The target is a class IV adenylate cyclase from Thermoprotei, possibly a single domain of it: MKEREIKFRLVGKESYMKLKEWLSKECSLKSEVLEIDDYFQHPCRDFGLTDEALRLRRDERKDQVKIYLTYKGPRETSYMKVREEINIELASSKWHDEMMKILLEKLGFKHIATIEKQRIEYDCKSYTASLDIVKDLGLFVEFELKPEANPSELFGDIEKILDQNVELELVEQTYLELLLSGIRN

The starting binder is a nanobody, numbered sequentially along its chain: QVQLQESGGGLVQAGGSLRLSCTASGRTDRVYEMGWFRQAPGKEREFVATVILSVDTTDYADSVKGRFTISRDNAKNTVYLQMNSLKPEDTAVYYCAASNAWVSNDENEFDYWGQGTQVTVSS

Predicted complex (target, then binder):
């Protein structure tokens, strides 16, 4: 299944708080999660050159932990990120995510980065919005279109958000790319 | 459980400077935001400044912008409030606060509070 998303940096806490208020009114709260993402490099294929990613995600929620192993394929050129995603939910034991790291390392994968974020997810009819505080990187929002959804509602809503004096800067890089390049804001 | 200890309050003349410190101890691994609130006699407690620890993003009340600076020392789990160009209106008890949840300027969203430190600005 192809992921279709657009990412913005939020300029300052004020824009974050304004957007949070807007999303709370216009959308339905879906989840609040602490996400810890470990990224791994293939032993023989340079994912930086092929534009691929392998991620082990630990999502800590109020009453549960969910663990995912995710492959992301190369991005298609677009103002929205479009890429193949294969996502596998693992057993939610803390020991199983540690065992998965060991397994990947035994197979020759190398851990290259950890991205930690506080994420609030909103269900907004034709899209989901993820409001992120990403450690060492800044404040962001990601909008992801639901399968088969027309983007017109999303872009209309972005215009309304901008009219609230929410300062957004388009970000084409992934969080992993931002971390590895040392780009911060 | 998180414990907060303020220091650095006192008496200062208008136009002067003062630096407050707040050190967090205990279960600080889930403290995501720290900041300062103040309460003048007969008034409600009000937001002064915050910092989101994971991203170092700061925010200030309009009344203190350009005069106060919040900063932190990660190695010591300490936040500072540098208060310059102090005015008599800045006279208040200053409280350090910390949150283990979501980012806010609302005092009701902060889980942990210090005892407070008195700042008095004489004219």
């Amino acid at each position: 299944m192809k992921e279709r998303e657009i990412k913005f940096r939020l300029v300052g806490k004020e824009s974050y708080m304004k957007l949070k208020e807007w999303l709370s009114k216009e959308c339905s709260l879906k989840s609040e999660v602490l996400e810890i993402d470990d990224y791994f490099q293939h032993p023989c294929r340079d994912f930086g050159l092929t534009d691929e990613a392998l991620r082990l995600r630990r999502d800590e929620r109020k009453d549960q932990v969910k663990i995912y192993l995710t492959y992301k394929g190369p991005r298609e050129t677009s103002y929205m990120k479009v890429r193949e995603e294969i996502n596998i939910e693992l057993a939610s034991s803390k020991w199983h995510d540690e065992m998965m790291k060991i397994l990947l390392e035994k197979l020759g994968f190398k851990h290259i980065a950890t991205i930690e974020k506080q994420r609030i997810e909103y269900d907004c009819k034709s899209y989901t919005a993820s409001l992120d505080i990403v450690k060492d990187l800044g404040l962001f929002v990601e909008f992801e279109l639901k399968p088969e959804a027309n983007p017109s509602e999303l872009f209309g809503d972005i215009e309304k958000i901008l009219d609230q004096n929410v300062e957004l800067e388009l970000v084409e890089q992934t969080y992993l790319e931002l971390l590895l390049s040392g780009i911060r804001n | 459980q998180v414990q907060l200890q303020e220091s650095g309050g006192g008496l200062v003349q208008a136009g002067g400077s003062l630096r407050l410190s707040c050190t967090a101890s205990g279960r600080t691994d889930r403290v995501y935001e720290m900041g300062w609130f103040r309460q003048a006699p007969g008034k409600e407690r009000e937001f002064v400044a915050t910092v989101i620890l994971s991203v170092d993003t700061t925010d200030y009340a309009d009344s203190v912008k350009g005069r106060f600076t919040i900063s932190r020392d990660n190695a010591k789990n300490t936040v500072y409030l540098q208060m310059n160009s102090l005015k008599p209106e800045d006279t208040a008890v200053y409280y350090c606060a910390a949150s283990n949840a979501w980012v806010s300027n609302d005092e009701n969203e902060f889980d942990y509070w210090g005892q407070g430190t008195q700042v008095t600005v004489s004219s």

Every structure and every effect on binding described here is a computational prediction, not a measurement.

Trial 1. What happens when the binder takes T57->V/D59->S in CDR2 together with N100->T in CDR3?

Result: The combination is predicted to strengthen binding. Binder T57 lies against target K13, and valine, similar in shape but without the hydroxyl, keeps that contact while also meeting target G12 and L139. A nonpolar side chain plausibly suits the neighboring leucine. Binder position 59 stays against K13 despite losing its charge, and position 100 has no lasting target contact before or after. No single mutation can be given the credit, and all three enter the running best.

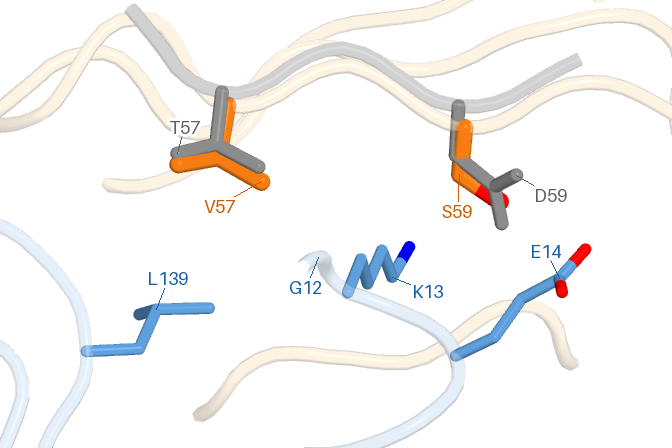
T57->V/D59->S near target G12, K13, E14 and L139, with old side chains in gray, new ones in orange and target residues in blue. The close-ups each come from a single predicted structure, whose polar contacts are dashed; the text counts only contacts that most of the models share.

Trial 2. How does the binder fare with V57->Y, an aromatic ring at the same CDR2 position?

Result: Predicted affinity decreases sharply, and the binder can no longer be placed reliably on the target. Valine fits against target G12, K13 and L139. Tyrosine may be too long for that space, though without a trustworthy structure this remains an inference. V57 stays.

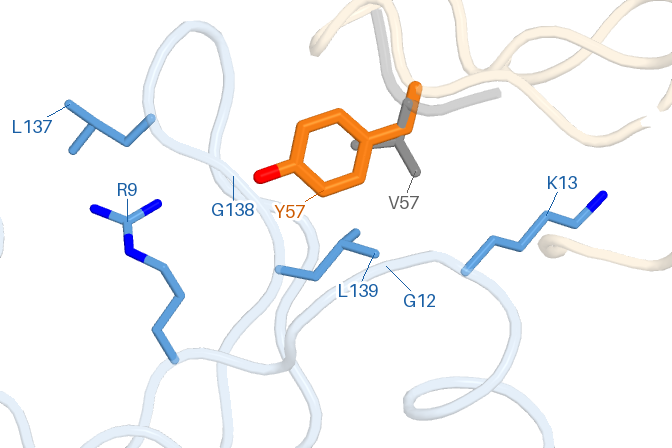
V57->Y with target G12, K13, G138 and L139 among the residues drawn.

Trial 3. What does I52->F do, elsewhere in CDR2?

Result: It comes out behind in the prediction. In the running best, binder I52 rests against target K13 and I133. Phenylalanine keeps these contacts and reaches L139 too, so lost contact cannot explain the outcome. Perhaps a flat, rigid ring fits less comfortably than a branched chain. Touching more of the target is not automatically an advantage, and I52 is kept.

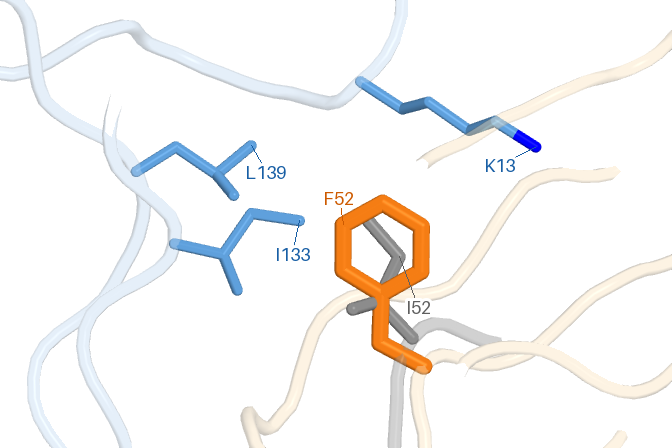
I52->F beside target K13, I133 and L139.

Trial 4. And what about I52->P?

Result: Proline is predicted to weaken binding. It does not maintain isoleucine's contacts with target K13 and I133, and over in CDR3, binder W102 loses its hydrogen bond to target E32. Proline has a short reach and restricts the backbone, either of which could contribute. With phenylalanine also behind, isoleucine seems to offer a suitable size and shape, and it remains.

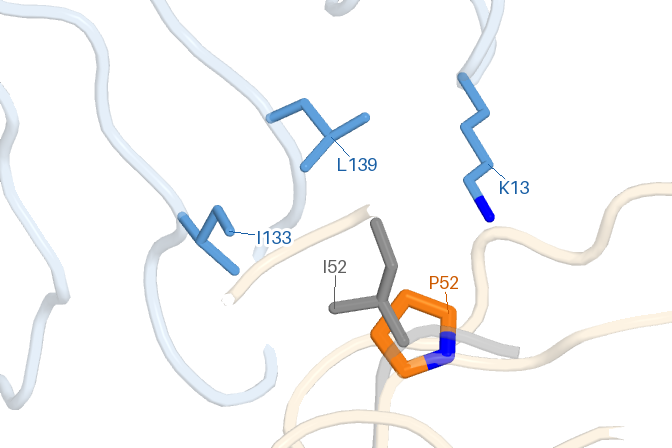
I52->P with target K13, I133 and L139.

Trial 5. What follows from V55->W in CDR2?

Result: The variant falls far behind in the prediction, with no dependable bound arrangement. Binder V55 sits against target I133 and G138. Because glycine has no side chain, the valine is probably close to the target's backbone, leaving little room for tryptophan's double ring. The running best keeps V55.

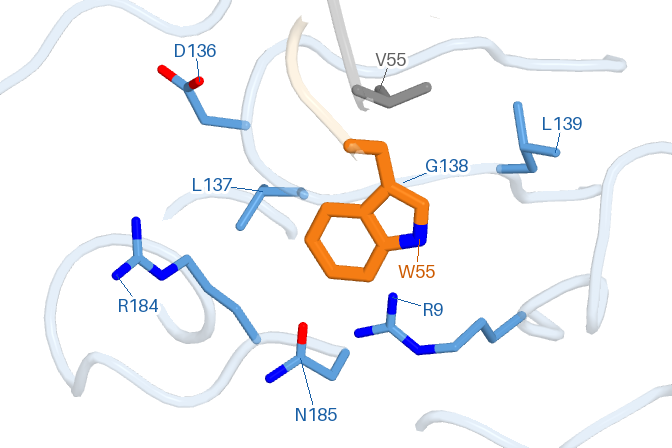
V55->W with target D136, L137, G138 and L139 among the residues drawn.

Trial 6. How does Y32->R in CDR1 affect the design?

Result: Predicted affinity is essentially unchanged. Binder Y32 lies against Q118 on a target strand, and arginine does the same. Both side chains are long, with a flat portion and a polar end, which may let either settle beside a glutamine. The added charge brings no evident benefit, so Y32 stays.

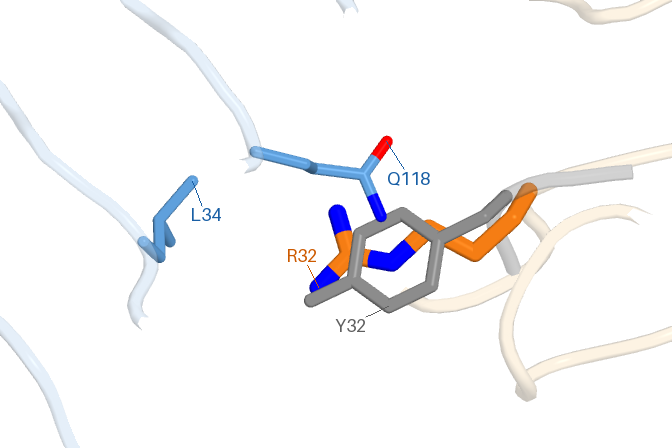
Y32->R near target L34 and Q118.

Trial 7. What is the effect of R30->K, exchanging one positive side chain for another in CDR1?

Result: Lysine comes out ahead in the prediction. Binder R30 forms a salt bridge with target E60, whereas K30 makes no persistent target contact. Elsewhere, binder V103 gains contact with target M17, while the hydrogen bonds from binder W102 to target E32 and from binder N105 to target K13 disappear. These changes do not clearly explain the gain, although releasing the salt bridge might let CDR3 settle differently. K30 joins the running best.

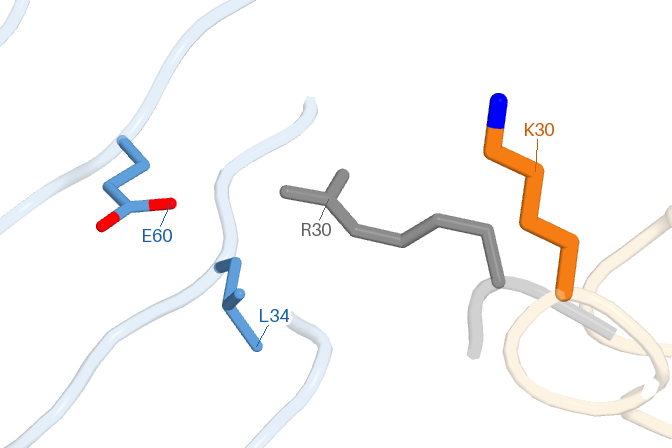
R30->K with target L34 and E60.

Trial 8. What happens with Y32->F, which removes a hydroxyl from CDR1?

Result: This is predicted to weaken binding greatly. The ring still meets target Q118. Farther away, binder V57 loses contact with target G12, and binder N105 regains its hydrogen bond to target K13. The contacts hardly account for so large a drop. Since arginine is tolerated in the earlier trial, a reasonable inference is that this position needs a polar end. Y32 is retained.

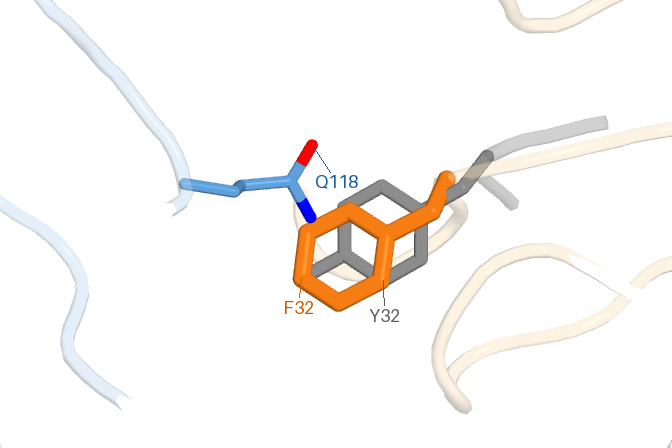
Y32->F next to target Q118.

Trial 9. How does S59->N compare with the running best?

Result: Predicted affinity decreases. Serine and asparagine at this CDR2 position both lie against target K13, so the contacts offer no clear reason. The larger amide may be harder to accommodate beside a lysine that other binder residues already surround. S59 stays.

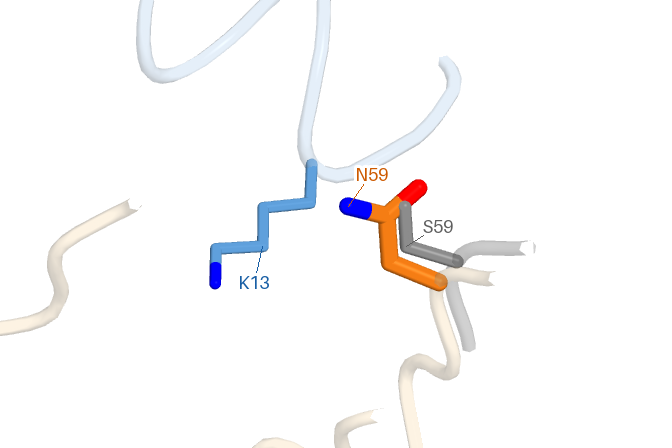
S59->N beside target K13.

Trial 10. And S59->G, which removes the side chain altogether?

Result: Glycine comes out behind in the prediction. It only grazes target K13, and binder V103 loses contact with target M17. A new salt bridge between binder K65 and target E14, along with a restored hydrogen bond from binder N105 to K13, evidently fails to compensate. Serine may be large enough to support the lysine without crowding it, and it is kept.

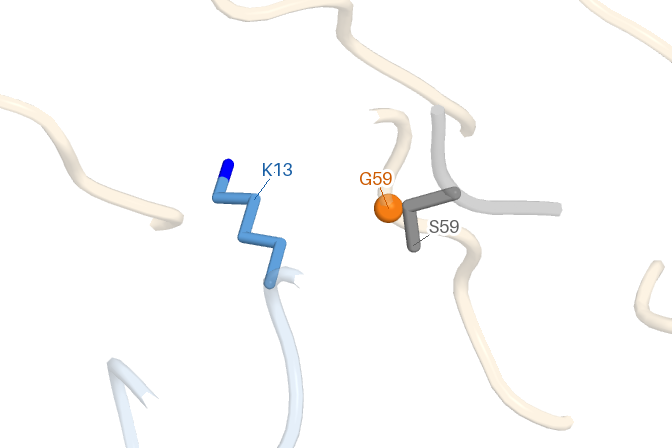
S59->G with target K13.

Trial 11. What does V103->N do in CDR3?

Result: Predicted affinity drops steeply. Binder V103 nestles among target K13, Y16 and M17 on a helix and I133 on a strand, a largely nonpolar setting if we count the lysine's carbon chain. Asparagine only brushes target Y16 and K20 in a shifted pose, although binder N105 again hydrogen bonds to K13. A polar amide probably gains too little in valine's place to pay for shedding its water. V103 remains.

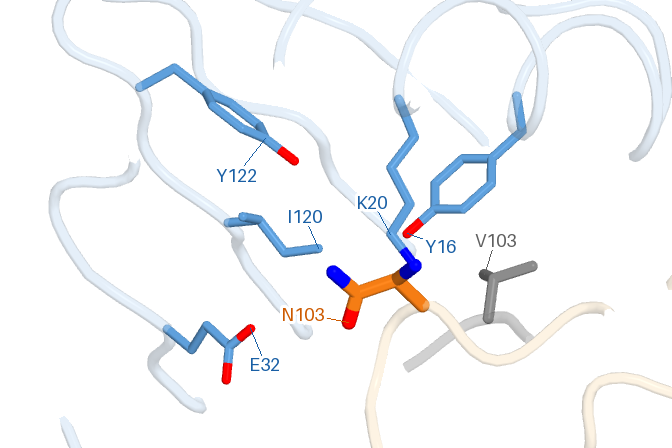
V103->N near target Y16, K20, E32 and I120, with the old binder laid onto the new pose.

Trial 12. How about V103->F, a larger nonpolar residue?

Result: Phenylalanine is predicted to weaken binding severely. It leaves valine's partners and lies against target E32 and I120, the surface that binder W102 uses in the running best. Binder S104 also loses its backbone hydrogen bond to target K13. Together, the two trials suggest that position 103 must be both nonpolar and compact, so valine stays.

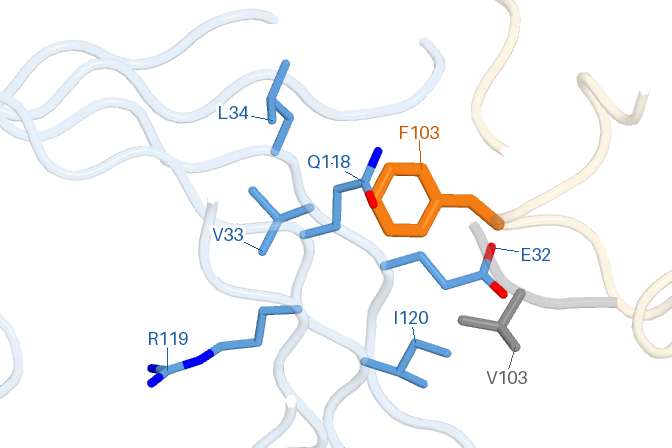
V103->F near target E32, Q118 and I120, with the old binder laid onto the new pose.

Trial 13. What comes of N105->D, placing a negative charge in CDR3?

Result: The prediction shows no real change in binding. In the running best, binder N105 rests against target M17, and the similarly shaped aspartate does likewise. It forms no salt bridge with target K13, so shape may matter more than charge here. N105 is kept.

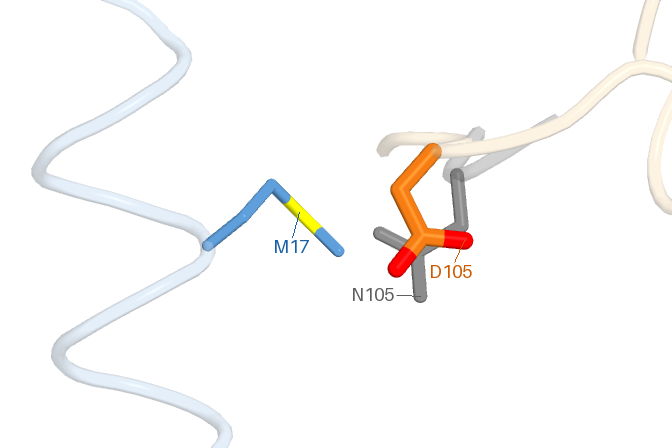
N105->D beside target M17.

Trial 14. What does the added methyl group of S104->T do in CDR3?

Result: Predicted affinity increases. Binder position 104 makes a backbone hydrogen bond to target K13 with either residue, and no new contact explains the gain. Threonine's branched side chain may steady the loop in a shape that suits this bond. T104 is carried into the running best.

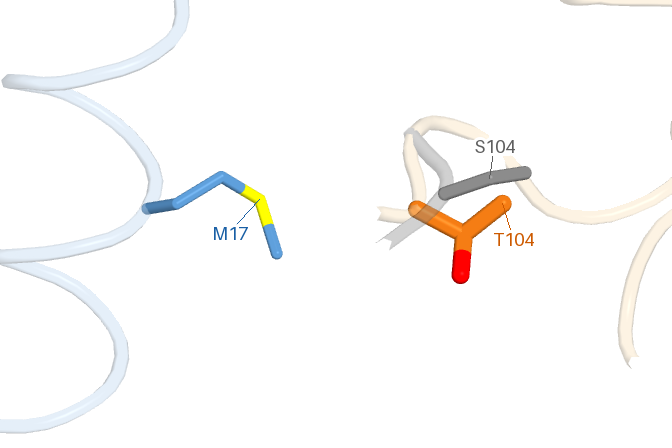
S104->T with target M17.

Trial 15. How does the design respond to W102->F in CDR3?

Result: It lands far behind in the prediction. Binder W102 spreads across two target strands, touching E32 and V33 on one and Q118, R119 and I120 on the other. Phenylalanine keeps E32, Q118 and I120 but loses V33 and R119. The broad face of tryptophan seems necessary to cover this surface, and W102 stays.

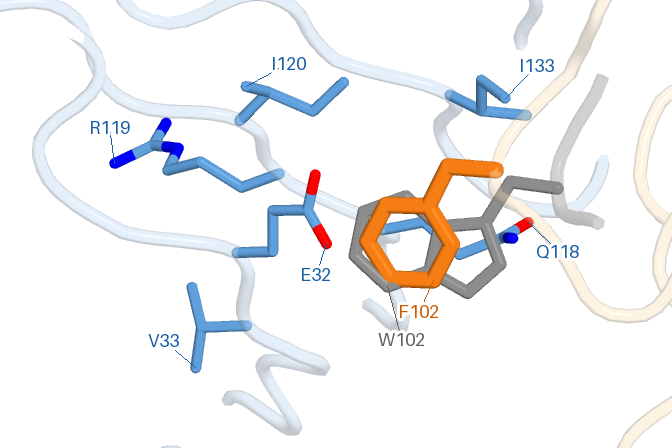
W102->F with target E32, V33, Q118, R119, I120 and I133.

Trial 16. What happens when Y32->R/I52->D/S54->K puts charges into CDR1 and CDR2 together?

Result: The combination is predicted to weaken binding drastically, and no credible complex emerges. In the running best, binder Y32 meets target Q118, while binder I52 now only skims target K13, I133 and L139. Binder S54 lies against target K135 and shares a backbone hydrogen bond with target D136. Aspartate would bring charge near nonpolar residues, and the new lysine could repel K135. Y32->R alone is neutral in an earlier design, which casts suspicion on the other two, but their effects cannot be separated. None is adopted.

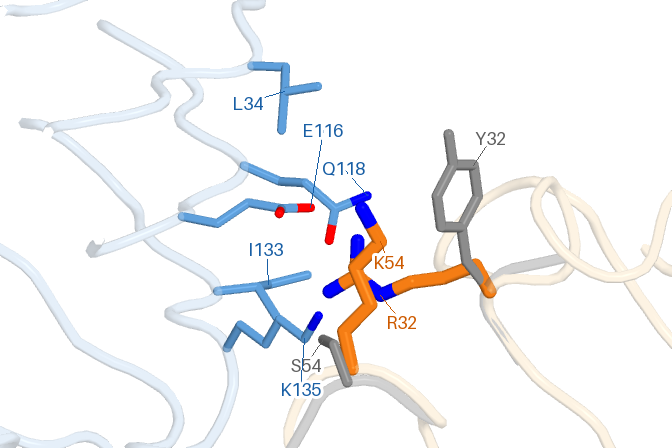
Y32->R and S54->K near target Q118, I133 and K135, with the variant laid onto the earlier design's pose.

The best design overall comes from trial 14 and carries R30->K/T57->V/D59->S/N100->T/S104->T. It comes out far ahead of the starting nanobody in the prediction, with a confidently modelled interface: QVQLQESGGGLVQAGGSLRLSCTASGRTDKVYEMGWFRQAPGKEREFVATVILSVDVTSYADSVKGRFTISRDNAKNTVYLQMNSLKPEDTAVYYCAASTAWVTNDENEFDYWGQGTQVTVSS

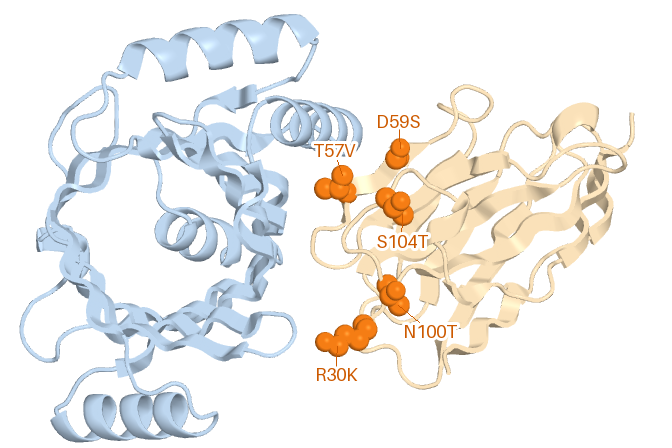
The whole final complex, with the target in pale blue, the binder in pale orange and side chains that differ from the start as orange spheres.

What, then, does this target want from a binder? The predictions favor an interface built around target K13, held by a salt bridge from binder E33, a hydrogen bond from T50 and a backbone hydrogen bond from T104, with a small serine at 59 alongside. In CDR3, they favor a broad tryptophan at 102 across the target's strands and a compact, nonpolar valine at 103 against K13, Y16, M17 and I133. Threonine is preferred to serine at 104, while 105 accepts asparagine or aspartate.

In CDR2, the predictions favor branched, nonpolar residues at 52, 55 and 57, facing target I133, G138 and L139, with S54 pairing its backbone to target D136. In CDR1, position 32 appears to need a polar end near target Q118, and lysine is preferred to arginine at 30 even though a salt bridge is lost.

The predictions argue against aromatic rings at binder positions 52, 55, 57 and 103, phenylalanine at 32 or 102, proline at 52, asparagine at 59 or 103, glycine at 59, and the combined charges at 32, 52 and 54. Throughout, they favor a close fit over added bulk.